Recognition of Nucleoid-Associated Protein CML13_02905 by a Nanobody

The target was the bacterial nucleoid-associated protein CML13_02905, or possibly one domain of it. The binder was a nanobody, a single antibody domain that reaches its target through three loops, CDR1 to CDR3. Every structure and every binding outcome described here was computed by a model; none was measured. Residues are numbered sequentially along each chain shown.

Target sequence: MAGVGKLLKQAQKMQKQMEAVQAELSNTILEVSSGGGAINVKINGQGEFQAFKIDPEFLKEDAEFVEETLLAAVQEAATKAKETSEEAMGAVTGGMGGFPGLM

Starting design: QVQLVESGGGLVQPGGSLRLSCAASGFTDSIAIMAWFRQAPGKEREGVSWLLTQSGPTTYVDSVKDRFTISRHNANNTVYLQMNMLKPEDTAIYYCAAAKTIAGRRRVEAYDYWGQGTQVTVSS

Here is the predicted structure of the unmutated complex.
């Protein structure tokens, strides 16, 4: 009974920390610039795309080049968001070291 | 600052192959695209192939598509142009070029850095 109660309290604390990190990730804006500023992508730490800004001169290129280059840019942004989220969540699920109260 | 040096040109028979190298020094994160241009006698310099320094497609002018391959060796900042199935109309001075933006990539005026050029001659 005492051991089960302690595990439940630890699980509840971890869930609260995870919710806080997820909320912080939603407010974290990551920006990817590619093609020397021709494509700028904003994505949050939860992987939600926020904005695109594209140089009008780049849009004059053939459709295949624009499509493939833009795809590469958004894939880079998504990877950056995933890495950011995994690092932040890894600190919480590691079960201790990411807890600010221990500092 | 960026400096570009081409090598690998020469005389080759029709149907033959050459591999051009472009050694870059002083290469910075500000370079967005590297390209090969060529200039045949009496003609304007024209784009041949393009490689983005970040993720993105490699591209080619239609006349060399499926015959030429652009690639990059990151460890030594060298860009290559593998030229297969060479034709007499491929005879030109080949230039390596670099620019800070991919916008306007087909225009000579968009490129900030140029190599000295290497001669490719395709003749029987």
């Amino acid at each position: 009974m005492a051991g089960v109660g302690k595990l439940l309290k630890q699980a509840q604390k971890m869930q609260k920390q995870m919710e806080a990190v997820q909320a912080e990730l939603s407010n974290t804006i990551l920006e990817v610039s590619s093609g020397g500023g021709a494509i700028n992508v904003k994505i949050n730490g939860q992987g939600e795309f926020q904005a695109f800004k594209i140089d009008p001169e780049f849009l004059k290129e053939d459709a295949e080049f624009v499509e493939e280059t833009l795809l590469a840019a958004v894939q880079e942004a998504a990877t950056k968001a995933k890495e950011t989220s995994e690092e932040a969540m890894g600190a919480v699920t590691g079960g201790m070291g990411g807890f600010p109260g221990l500092m | 600052q960026v400096q570009l040096v081409e090598s690998g040109g020469g005389l080759v028979q029709p149907g033959g192959s050459l591999r051009l190298s472009c050694a870059a020094s002083g290469f910075t994160d500000s370079i967005a695209i590297m390209a090969w241009f060529r200039q045949a006698p009496g003609k304007e310099r024209e784009g041949v192939s393009w490689l983005l320094t970040q993720s993105g497609p490699t591209t080619y002018v239609d006349s060399v598509k499926d015959r030429f391959t652009i690639s990059r060796h990151n460890a030594n900042n060298t860009v290559y142009l593998q030229m297969n199935m060479l034709k007499p109309e491929d005879t030109a001075i080949y230039y390596c070029a670099a620019a800070k933006t991919i916008a306007g990539r087909r225009r000579v005026e968009a490129y900030d850095y140029w190599g000295q050029g290497t001669q490719v001659t395709v003749s029987s």

The starting design sat across two neighboring features of the target: a glycine-rich stretch around Gly35, and a helical surface where acidic residues surround Phe58 and Phe65. In CDR3, the binder's Ile102 paired backbone to backbone with the target's Gly35 and laid its side chain on Gly35, Ala38 and Phe58. Arg105, Arg106 and Arg107 formed salt bridges with the target's Glu57, Glu61 and Asp62. In CDR2, Leu52, Pro57 and Thr59 rested on Phe65, while Ala32 of CDR1 touched Gly35. Each step below tested replacements on the current lead, meaning the best design up to that point.

Step 1. The replacements were Q54K+K100R+R105Y. In the starting design, Gln54 (CDR2) hydrogen-bonded to the backbone of the target's Gly35, Lys100 (CDR3) only grazed Gly35 and Gly36, and Arg105 packed on Glu61 and Phe65 while bridging to Glu61 and Asp62. Following Q54K+K100R+R105Y, predicted binding to the target was reduced, and the starting design remained the current lead. The variant's placement was too uncertain to read contacts from. Tyrosine has no charge to offer Glu61 and Asp62, which may have contributed.

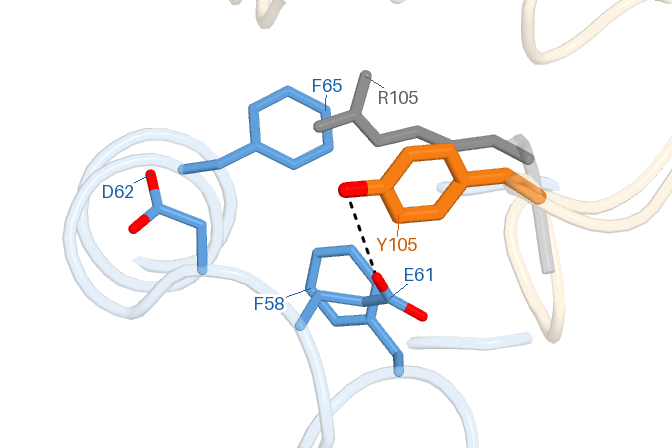
Close-up of R105Y near the target's Phe58, Glu61, Asp62 and Phe65, with the old side chain in gray, the new one in orange and target residues in blue. Only one of the repeated predictions is pictured each time, with dashes for its possible hydrogen bonds; the text goes by what most predictions agree on, which may be fewer bonds.

Step 2. D29F+A103L+R105Y was tried next. Asp29 (CDR1) had no steady contact with the target, Ala103 (CDR3) packed on Glu57, and Arg105 held its acidic partners. After D29F+A103L+R105Y, the binder was predicted to bind much more loosely, so the lead was unchanged. No dependable contacts could be assigned to the new residues. The loss of positive charge at 105 may again have mattered, but the effects of the three replacements cannot be separated here.

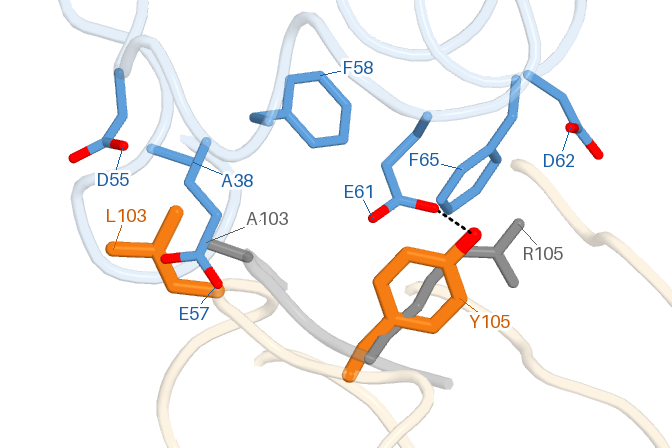
Close-up of A103L and R105Y, with the target's Ala38, Asp55, Glu57, Phe58, Glu61, Asp62 and Phe65.

Step 3. The replacements were G56L+I102V+R105P. Gly56 (CDR2) just reached the target's Ala72, Ile102 was the residue paired with Gly35 and resting on Ala38 and Phe58, and Arg105 was bound to Glu61 and Asp62. Scoring of G56L+I102V+R105P against the target placed it, by prediction, far below the current lead, which stood. The modelled pose was unreliable. Proline could supply neither the charge nor the reach of arginine, a probable part of the cause.

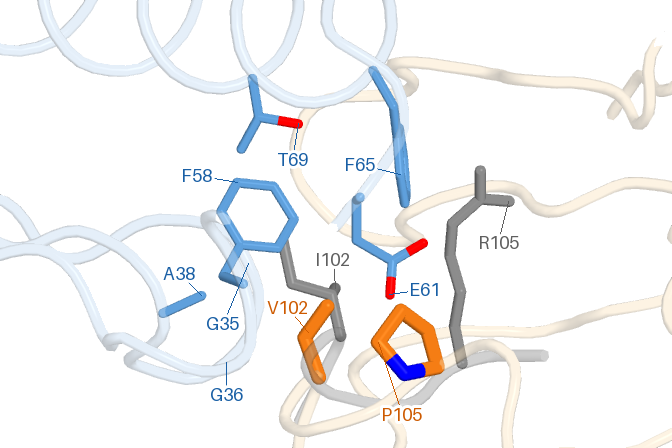
Close-up of I102V and R105P, with the target's Gly35, Gly36, Ala38, Phe58, Glu61, Phe65 and Thr69.

Step 4. Q54E+T59K+I102Q altered Gln54, with its hydrogen bond to the Gly35 backbone; Thr59 (CDR2), which lay on the target's Phe65; and Ile102, on Gly35, Ala38 and Phe58. The Q54E+T59K+I102Q variant showed reduced predicted binding to the target and was set aside. Its contacts could not be resolved with confidence. One plausible reason is that glutamine put a polar group where isoleucine had met the nonpolar Ala38 and Phe58.

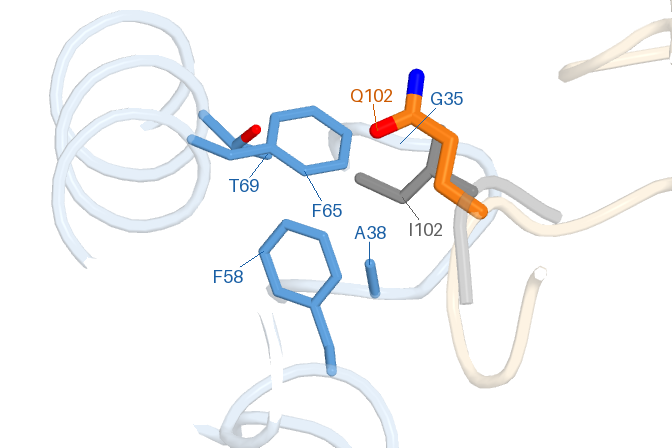
Close-up of I102Q, with the target's Gly35, Ala38, Phe58, Phe65 and Thr69.

Step 5. A103L+R105Y repeated two of the replacements from step 2, without D29F. Ala103 packed on the target's Glu57, and Arg105 on Glu61 and Phe65, with its salt bridges to Glu61 and Asp62. Following A103L+R105Y, predicted binding was reduced, and the lead did not change. This time the pose was readable. Leu103 moved onto Ala38 and Asp55, while Tyr105 still packed on Glu61 and Phe65 and hydrogen-bonded to Glu61. Elsewhere, Leu52 gained Thr69 and Pro57 gained Ala72. The missing salt bridges probably outweighed these gains. The drop was smaller than in step 2, which suggests that D29F did harm of its own.

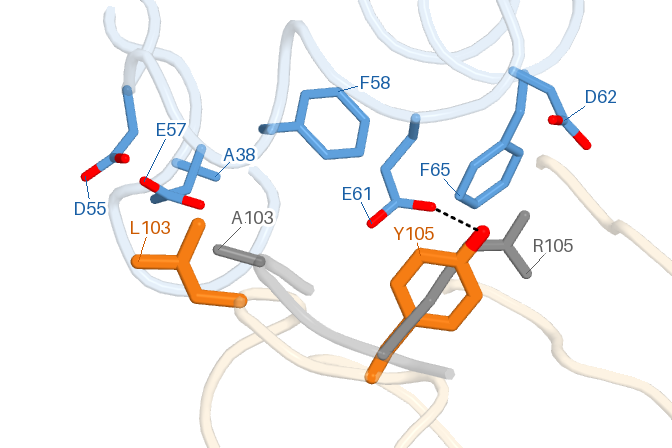
Close-up of A103L and R105Y in this pair, with the target's Ala38, Asp55, Glu57, Phe58, Glu61, Asp62 and Phe65.

Step 6. In T101N+I102L, Thr101 (CDR3) had hydrogen-bonded to the backbone of the target's Gly35, and its neighbor Ile102 had covered Gly35, Ala38 and Phe58. After T101N+I102L, the binder was predicted to bind more loosely, and the lead was kept. The new contacts were indistinct. Leucine is as greasy as isoleucine, so loss of hydrophobic character does not explain the result; side-chain shape may have counted.

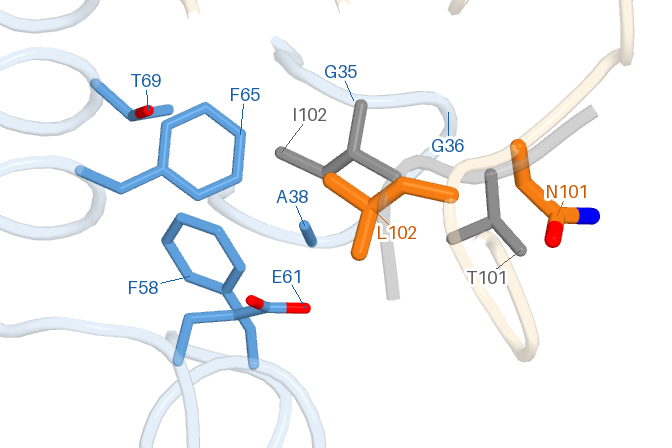
Close-up of T101N and I102L, with the target's Gly35, Gly36, Ala38, Phe58, Glu61, Phe65 and Thr69.

Step 7. A32N+K100T replaced Ala32, which packed on the target's Gly35, and Lys100, which lightly touched Gly35 and Gly36. Scoring of A32N+K100T placed it, by prediction, below the current lead, which was retained. Both new residues kept much the same contacts as the old, and Thr101 added a hydrogen bond to the backbone of Gly36. Away from the replacements, Pro57 left Phe65 and Arg105 lost its bridge to Asp62. These losses may have contributed, but the contacts gave no clear explanation.

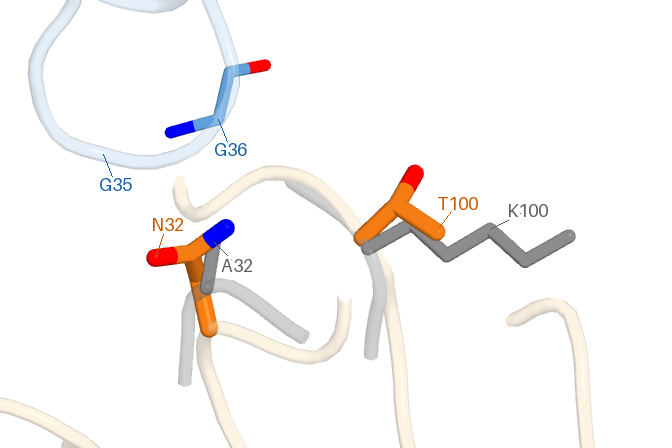
Close-up of A32N and K100T beside the target's Gly35 and Gly36.

Step 8. Q54K+R105Y was the combination from step 1 without K100R. Gln54 supplied the hydrogen bond to the Gly35 backbone, and Arg105 the contacts with Glu61, Asp62 and Phe65. The Q54K+R105Y variant showed reduced predicted binding, leaving the starting design in the lead. Its pose was not trustworthy in detail. K100R was evidently not needed for the decline, and the charge lost at 105 remained a likely factor.

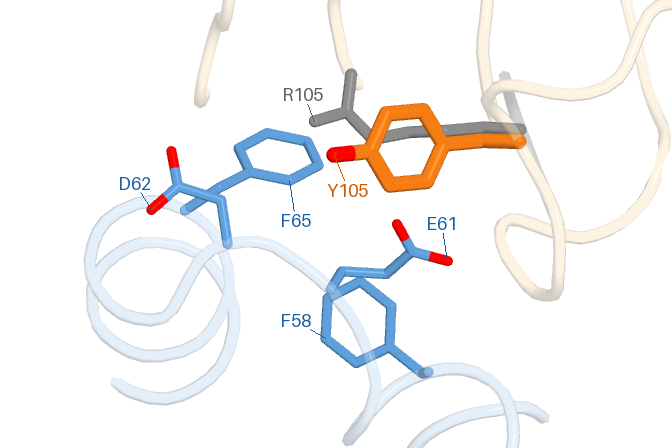
Close-up of R105Y in the pair with Q54K, showing the target's Phe58, Glu61, Asp62 and Phe65.

Step 9. A32H+A103I enlarged two alanines: Ala32, on the target's Gly35, and Ala103, on Glu57. Following A32H+A103I, predicted binding to the target was enhanced, and both replacements were carried forward in a new current lead. His32 packed on Gly35 and Gly36 and hydrogen-bonded to the Gly36 backbone. Ile103 reached Ala38 and Asp55 as well as Glu57. Thr101 also gained the Gly36 backbone, although Arg105 gave up its bridge to Asp62. The larger side chains probably filled space that the alanines had left open.

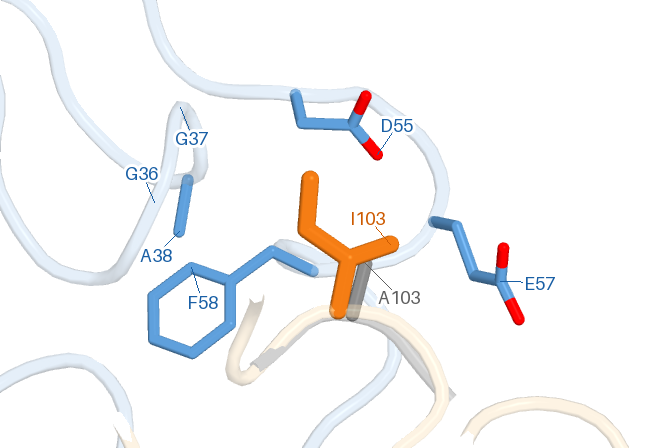
Close-up of A103I, with the target's Gly36, Gly37, Ala38, Asp55, Glu57 and Phe58.

Step 10. L52F+R105N+R106K was applied to this lead. Leu52 (CDR2) packed on the target's Phe65, Arg105 packed on Glu61 and Phe65 and bridged to Glu61, and Arg106 bridged to Glu61 and Asp62. After L52F+R105N+R106K, the binder was predicted to bind much more loosely, and the lead from step 9 stood. The model gave no firm placement. Asparagine is uncharged and shorter than arginine, so a weaker hold on Glu61 is a reasonable inference.

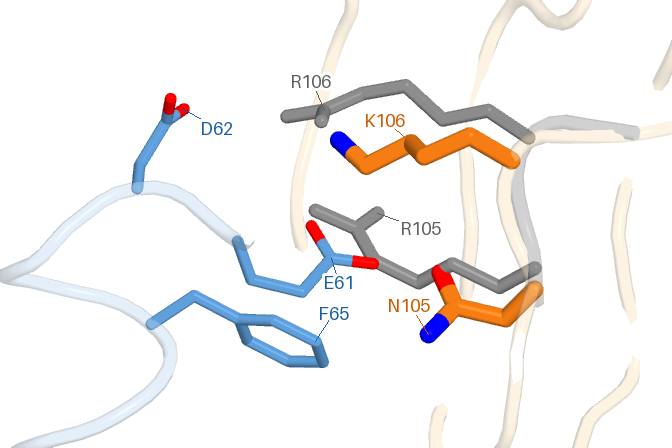
Close-up of R105N and R106K, with the variant laid onto the earlier design's pose, near the target's Glu61, Asp62 and Phe65.

Step 11. T101S+I102S shortened two adjacent CDR3 residues. Thr101 hydrogen-bonded to the backbone of the target's Gly35 and Gly36, and Ile102 paired with Gly35 and packed on Gly35, Ala38 and Phe58. Scoring of T101S+I102S placed it, by prediction, below the current lead, which was kept. Ser102 preserved the backbone pairing and added a side-chain hydrogen bond to the Gly35 backbone, but no longer covered Ala38 or Phe58. Ser101 held only Gly36, while Leu52 gained Thr69. Serine was probably too small and polar for the nonpolar patch.

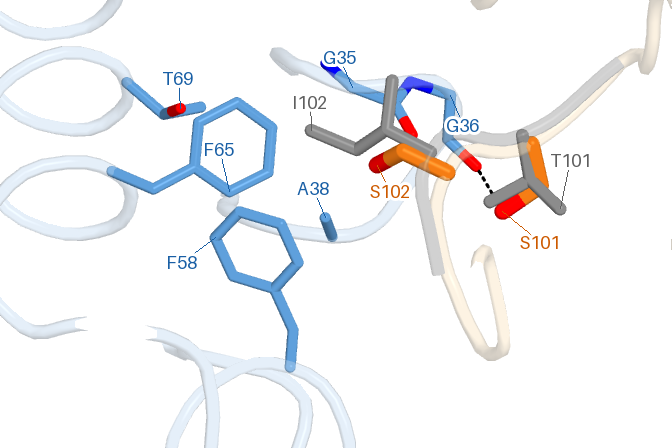
Close-up of T101S and I102S, with the target's Gly35, Gly36, Ala38, Phe58, Phe65 and Thr69.

Step 12. L52K+T59Y+R107K changed Leu52, packed on the target's Phe65; Thr59, which scarcely met Phe65; and Arg107 (CDR3), in a salt bridge with Glu57. The L52K+T59Y+R107K variant showed improved predicted binding, and all three replacements joined the current lead. Lys52 stayed on Phe65 and hydrogen-bonded to Thr69. Tyr59 packed on Phe65 and Glu68 and hydrogen-bonded to Glu68. Lys107 preserved the bridge to Glu57. Ile102 now also reached Phe65 and Thr69, and Arg105 regained Asp62, though Pro57 left Phe65. Side chains pairing a nonpolar portion with a polar end probably suited this mixed surface.

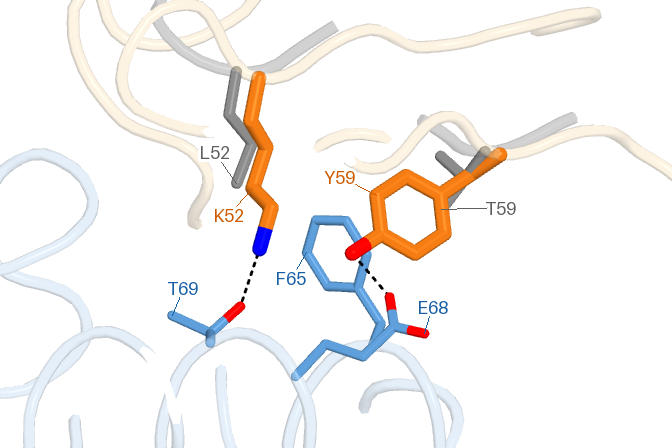
Close-up of L52K and T59Y, with the target's Phe65, Glu68 and Thr69.

Step 13. I33K+I102T involved Ile33 (CDR1), which slightly touched the target's Phe65, and Ile102, now set against Gly35, Ala38, Phe58, Phe65 and Thr69. Following I33K+I102T, predicted binding was greatly reduced, and the lead from step 12 remained. The new contacts could not be defined. Both replacements brought polarity toward nonpolar surroundings, a likely reason for the fall.

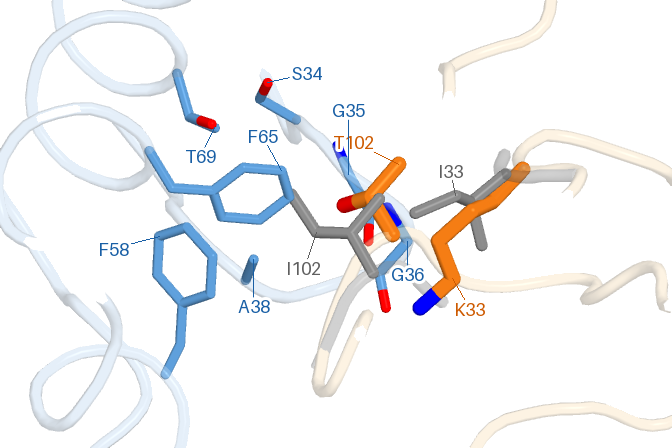
Close-up of I33K and I102T, with the variant laid onto the earlier design's pose, near the target's Ser34, Gly35, Gly36, Ala38, Phe58, Phe65 and Thr69.

Step 14. H32T+T101S+I103S reduced three residues in size: His32, on the target's Gly35 and Gly36; Thr101, hydrogen-bonded to the backbone of both glycines; and Ile103, on Ala38, Asp55 and Glu57. After H32T+T101S+I103S, the binder was predicted to bind far more loosely, and it was not adopted. Thr32 kept only Gly35, and Ser101 barely met the glycines. Ser103 hydrogen-bonded to Asp55 and packed on Phe58, but lost Ala38 and Glu57. The smaller side chains probably left the glycine-rich stretch poorly covered.

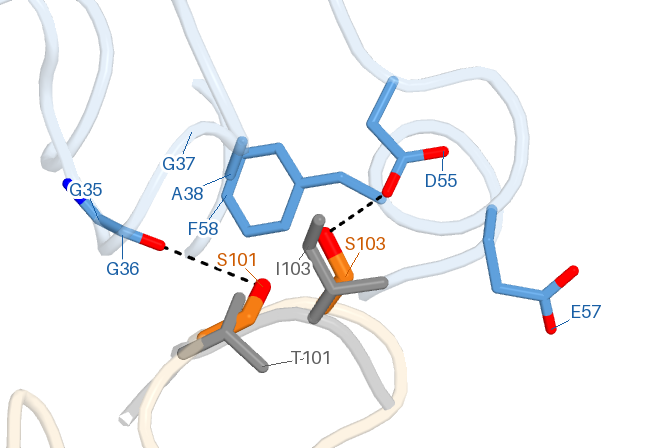
Close-up of T101S and I103S, with the target's Gly35, Gly36, Gly37, Ala38, Asp55, Glu57 and Phe58.

Step 15. I102T+K107F again replaced Ile102, with its broad nonpolar contacts, this time together with Lys107, which bridged to the target's Glu57. Scoring of I102T+K107F placed it, by prediction, far below the current lead, which stood. No settled pose emerged. Phenylalanine cannot form a salt bridge with Glu57, and threonine is more polar than isoleucine; either could have contributed.

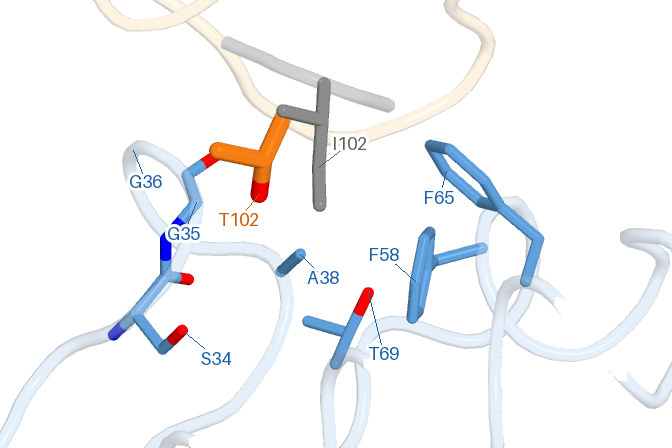
Close-up of I102T, with the variant laid onto the earlier design's pose, near the target's Ser34, Gly35, Gly36, Ala38, Phe58, Phe65 and Thr69.

Step 16. R105E+R106K reversed the charge at Arg105, which bridged to the target's Glu61 and Asp62 and packed on Phe65, and exchanged Arg106, bridged to Asp62, for lysine. The R105E+R106K variant showed strongly reduced predicted binding, and the lead was unchanged. Its contacts were left unresolved. A glutamate facing Glu61 and Asp62 would be expected to repel them.

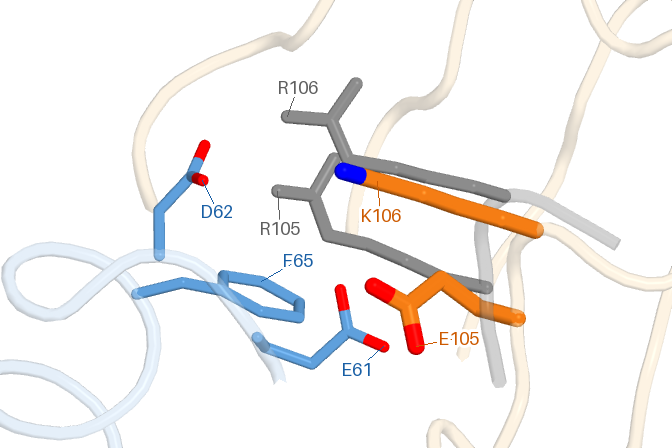
Close-up of R105E and R106K, with the target's Glu61, Asp62 and Phe65.

Step 17. S55R+P57F replaced two CDR2 residues: Ser55, without a steady contact, and Pro57, packed on the target's Glu68. Following S55R+P57F, predicted binding to the target was enhanced, and both replacements entered the lead. Arg55 bridged to Glu68, packed on Ala72 and hydrogen-bonded to Gln75, while Phe57 stayed on Glu68. Ile33 now packed on Phe65, Lys52 hydrogen-bonded to the Phe65 backbone, and Gln54 hydrogen-bonded to Ser34. His32 lost its hydrogen bond to Gly36. The new positive charge near Glu68 was probably favorable.

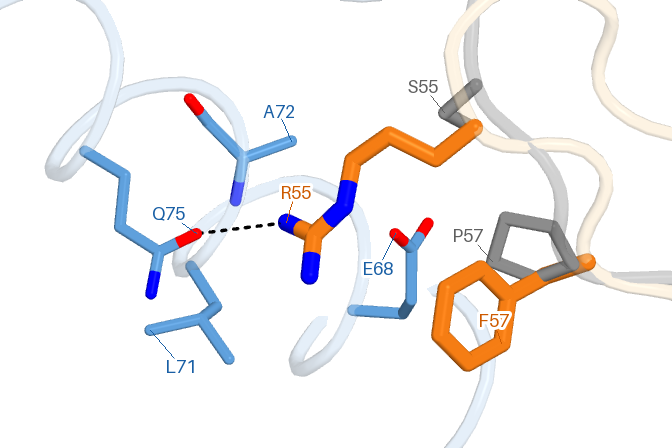
Close-up of S55R and P57F, with the target's Glu68, Leu71, Ala72 and Gln75.

The design left by step 17 was the best overall, and was predicted to bind far better than the starting design. It carried A32H, A103I, L52K, T59Y, R107K, S55R and P57F.

Final design: QVQLVESGGGLVQPGGSLRLSCAASGFTDSIHIMAWFRQAPGKEREGVSWLKTQRGFTYYVDSVKDRFTISRHNANNTVYLQMNMLKPEDTAIYYCAAAKTIIGRRKVEAYDYWGQGTQVTVSS

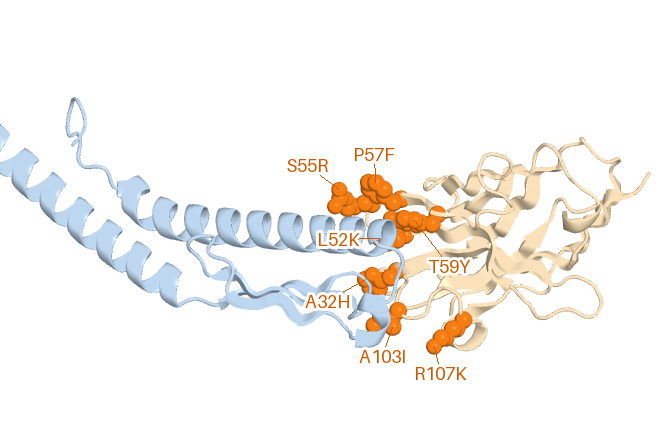
The whole final complex, with the target in pale blue, the binder in pale orange and the side chains that differ from the starting design as orange spheres.

What this target appeared to want was a greasy center flanked by positive charge. The predictions favored isoleucine at binder position 102, against the target's Gly35, Ala38, Phe58, Phe65 and Thr69; every set that replaced it, even with valine or leucine, fell. They favored arginine at 105, facing Glu61 and Asp62, since tyrosine, proline, asparagine and glutamate all appeared in weaker variants. A basic residue suited 107, opposite Glu57, where lysine served in place of arginine. Arginine at 106 was best kept, though lysine there was tried only alongside changes at 105.

Around this core, threonine at 101 and larger side chains at 32 and 103, histidine and isoleucine, suited the glycine-rich stretch. In CDR2, lysine at 52, arginine at 55, phenylalanine at 57 and tyrosine at 59 suited the helix bearing Phe65 and Glu68, and neutral glutamine at 54 was worth keeping. These gains came in groups, so the share owed to each residue is unknown. The changes to avoid were acidic or uncharged residues at 105, polar residues at 102, and small ones at 32, 101 and 103.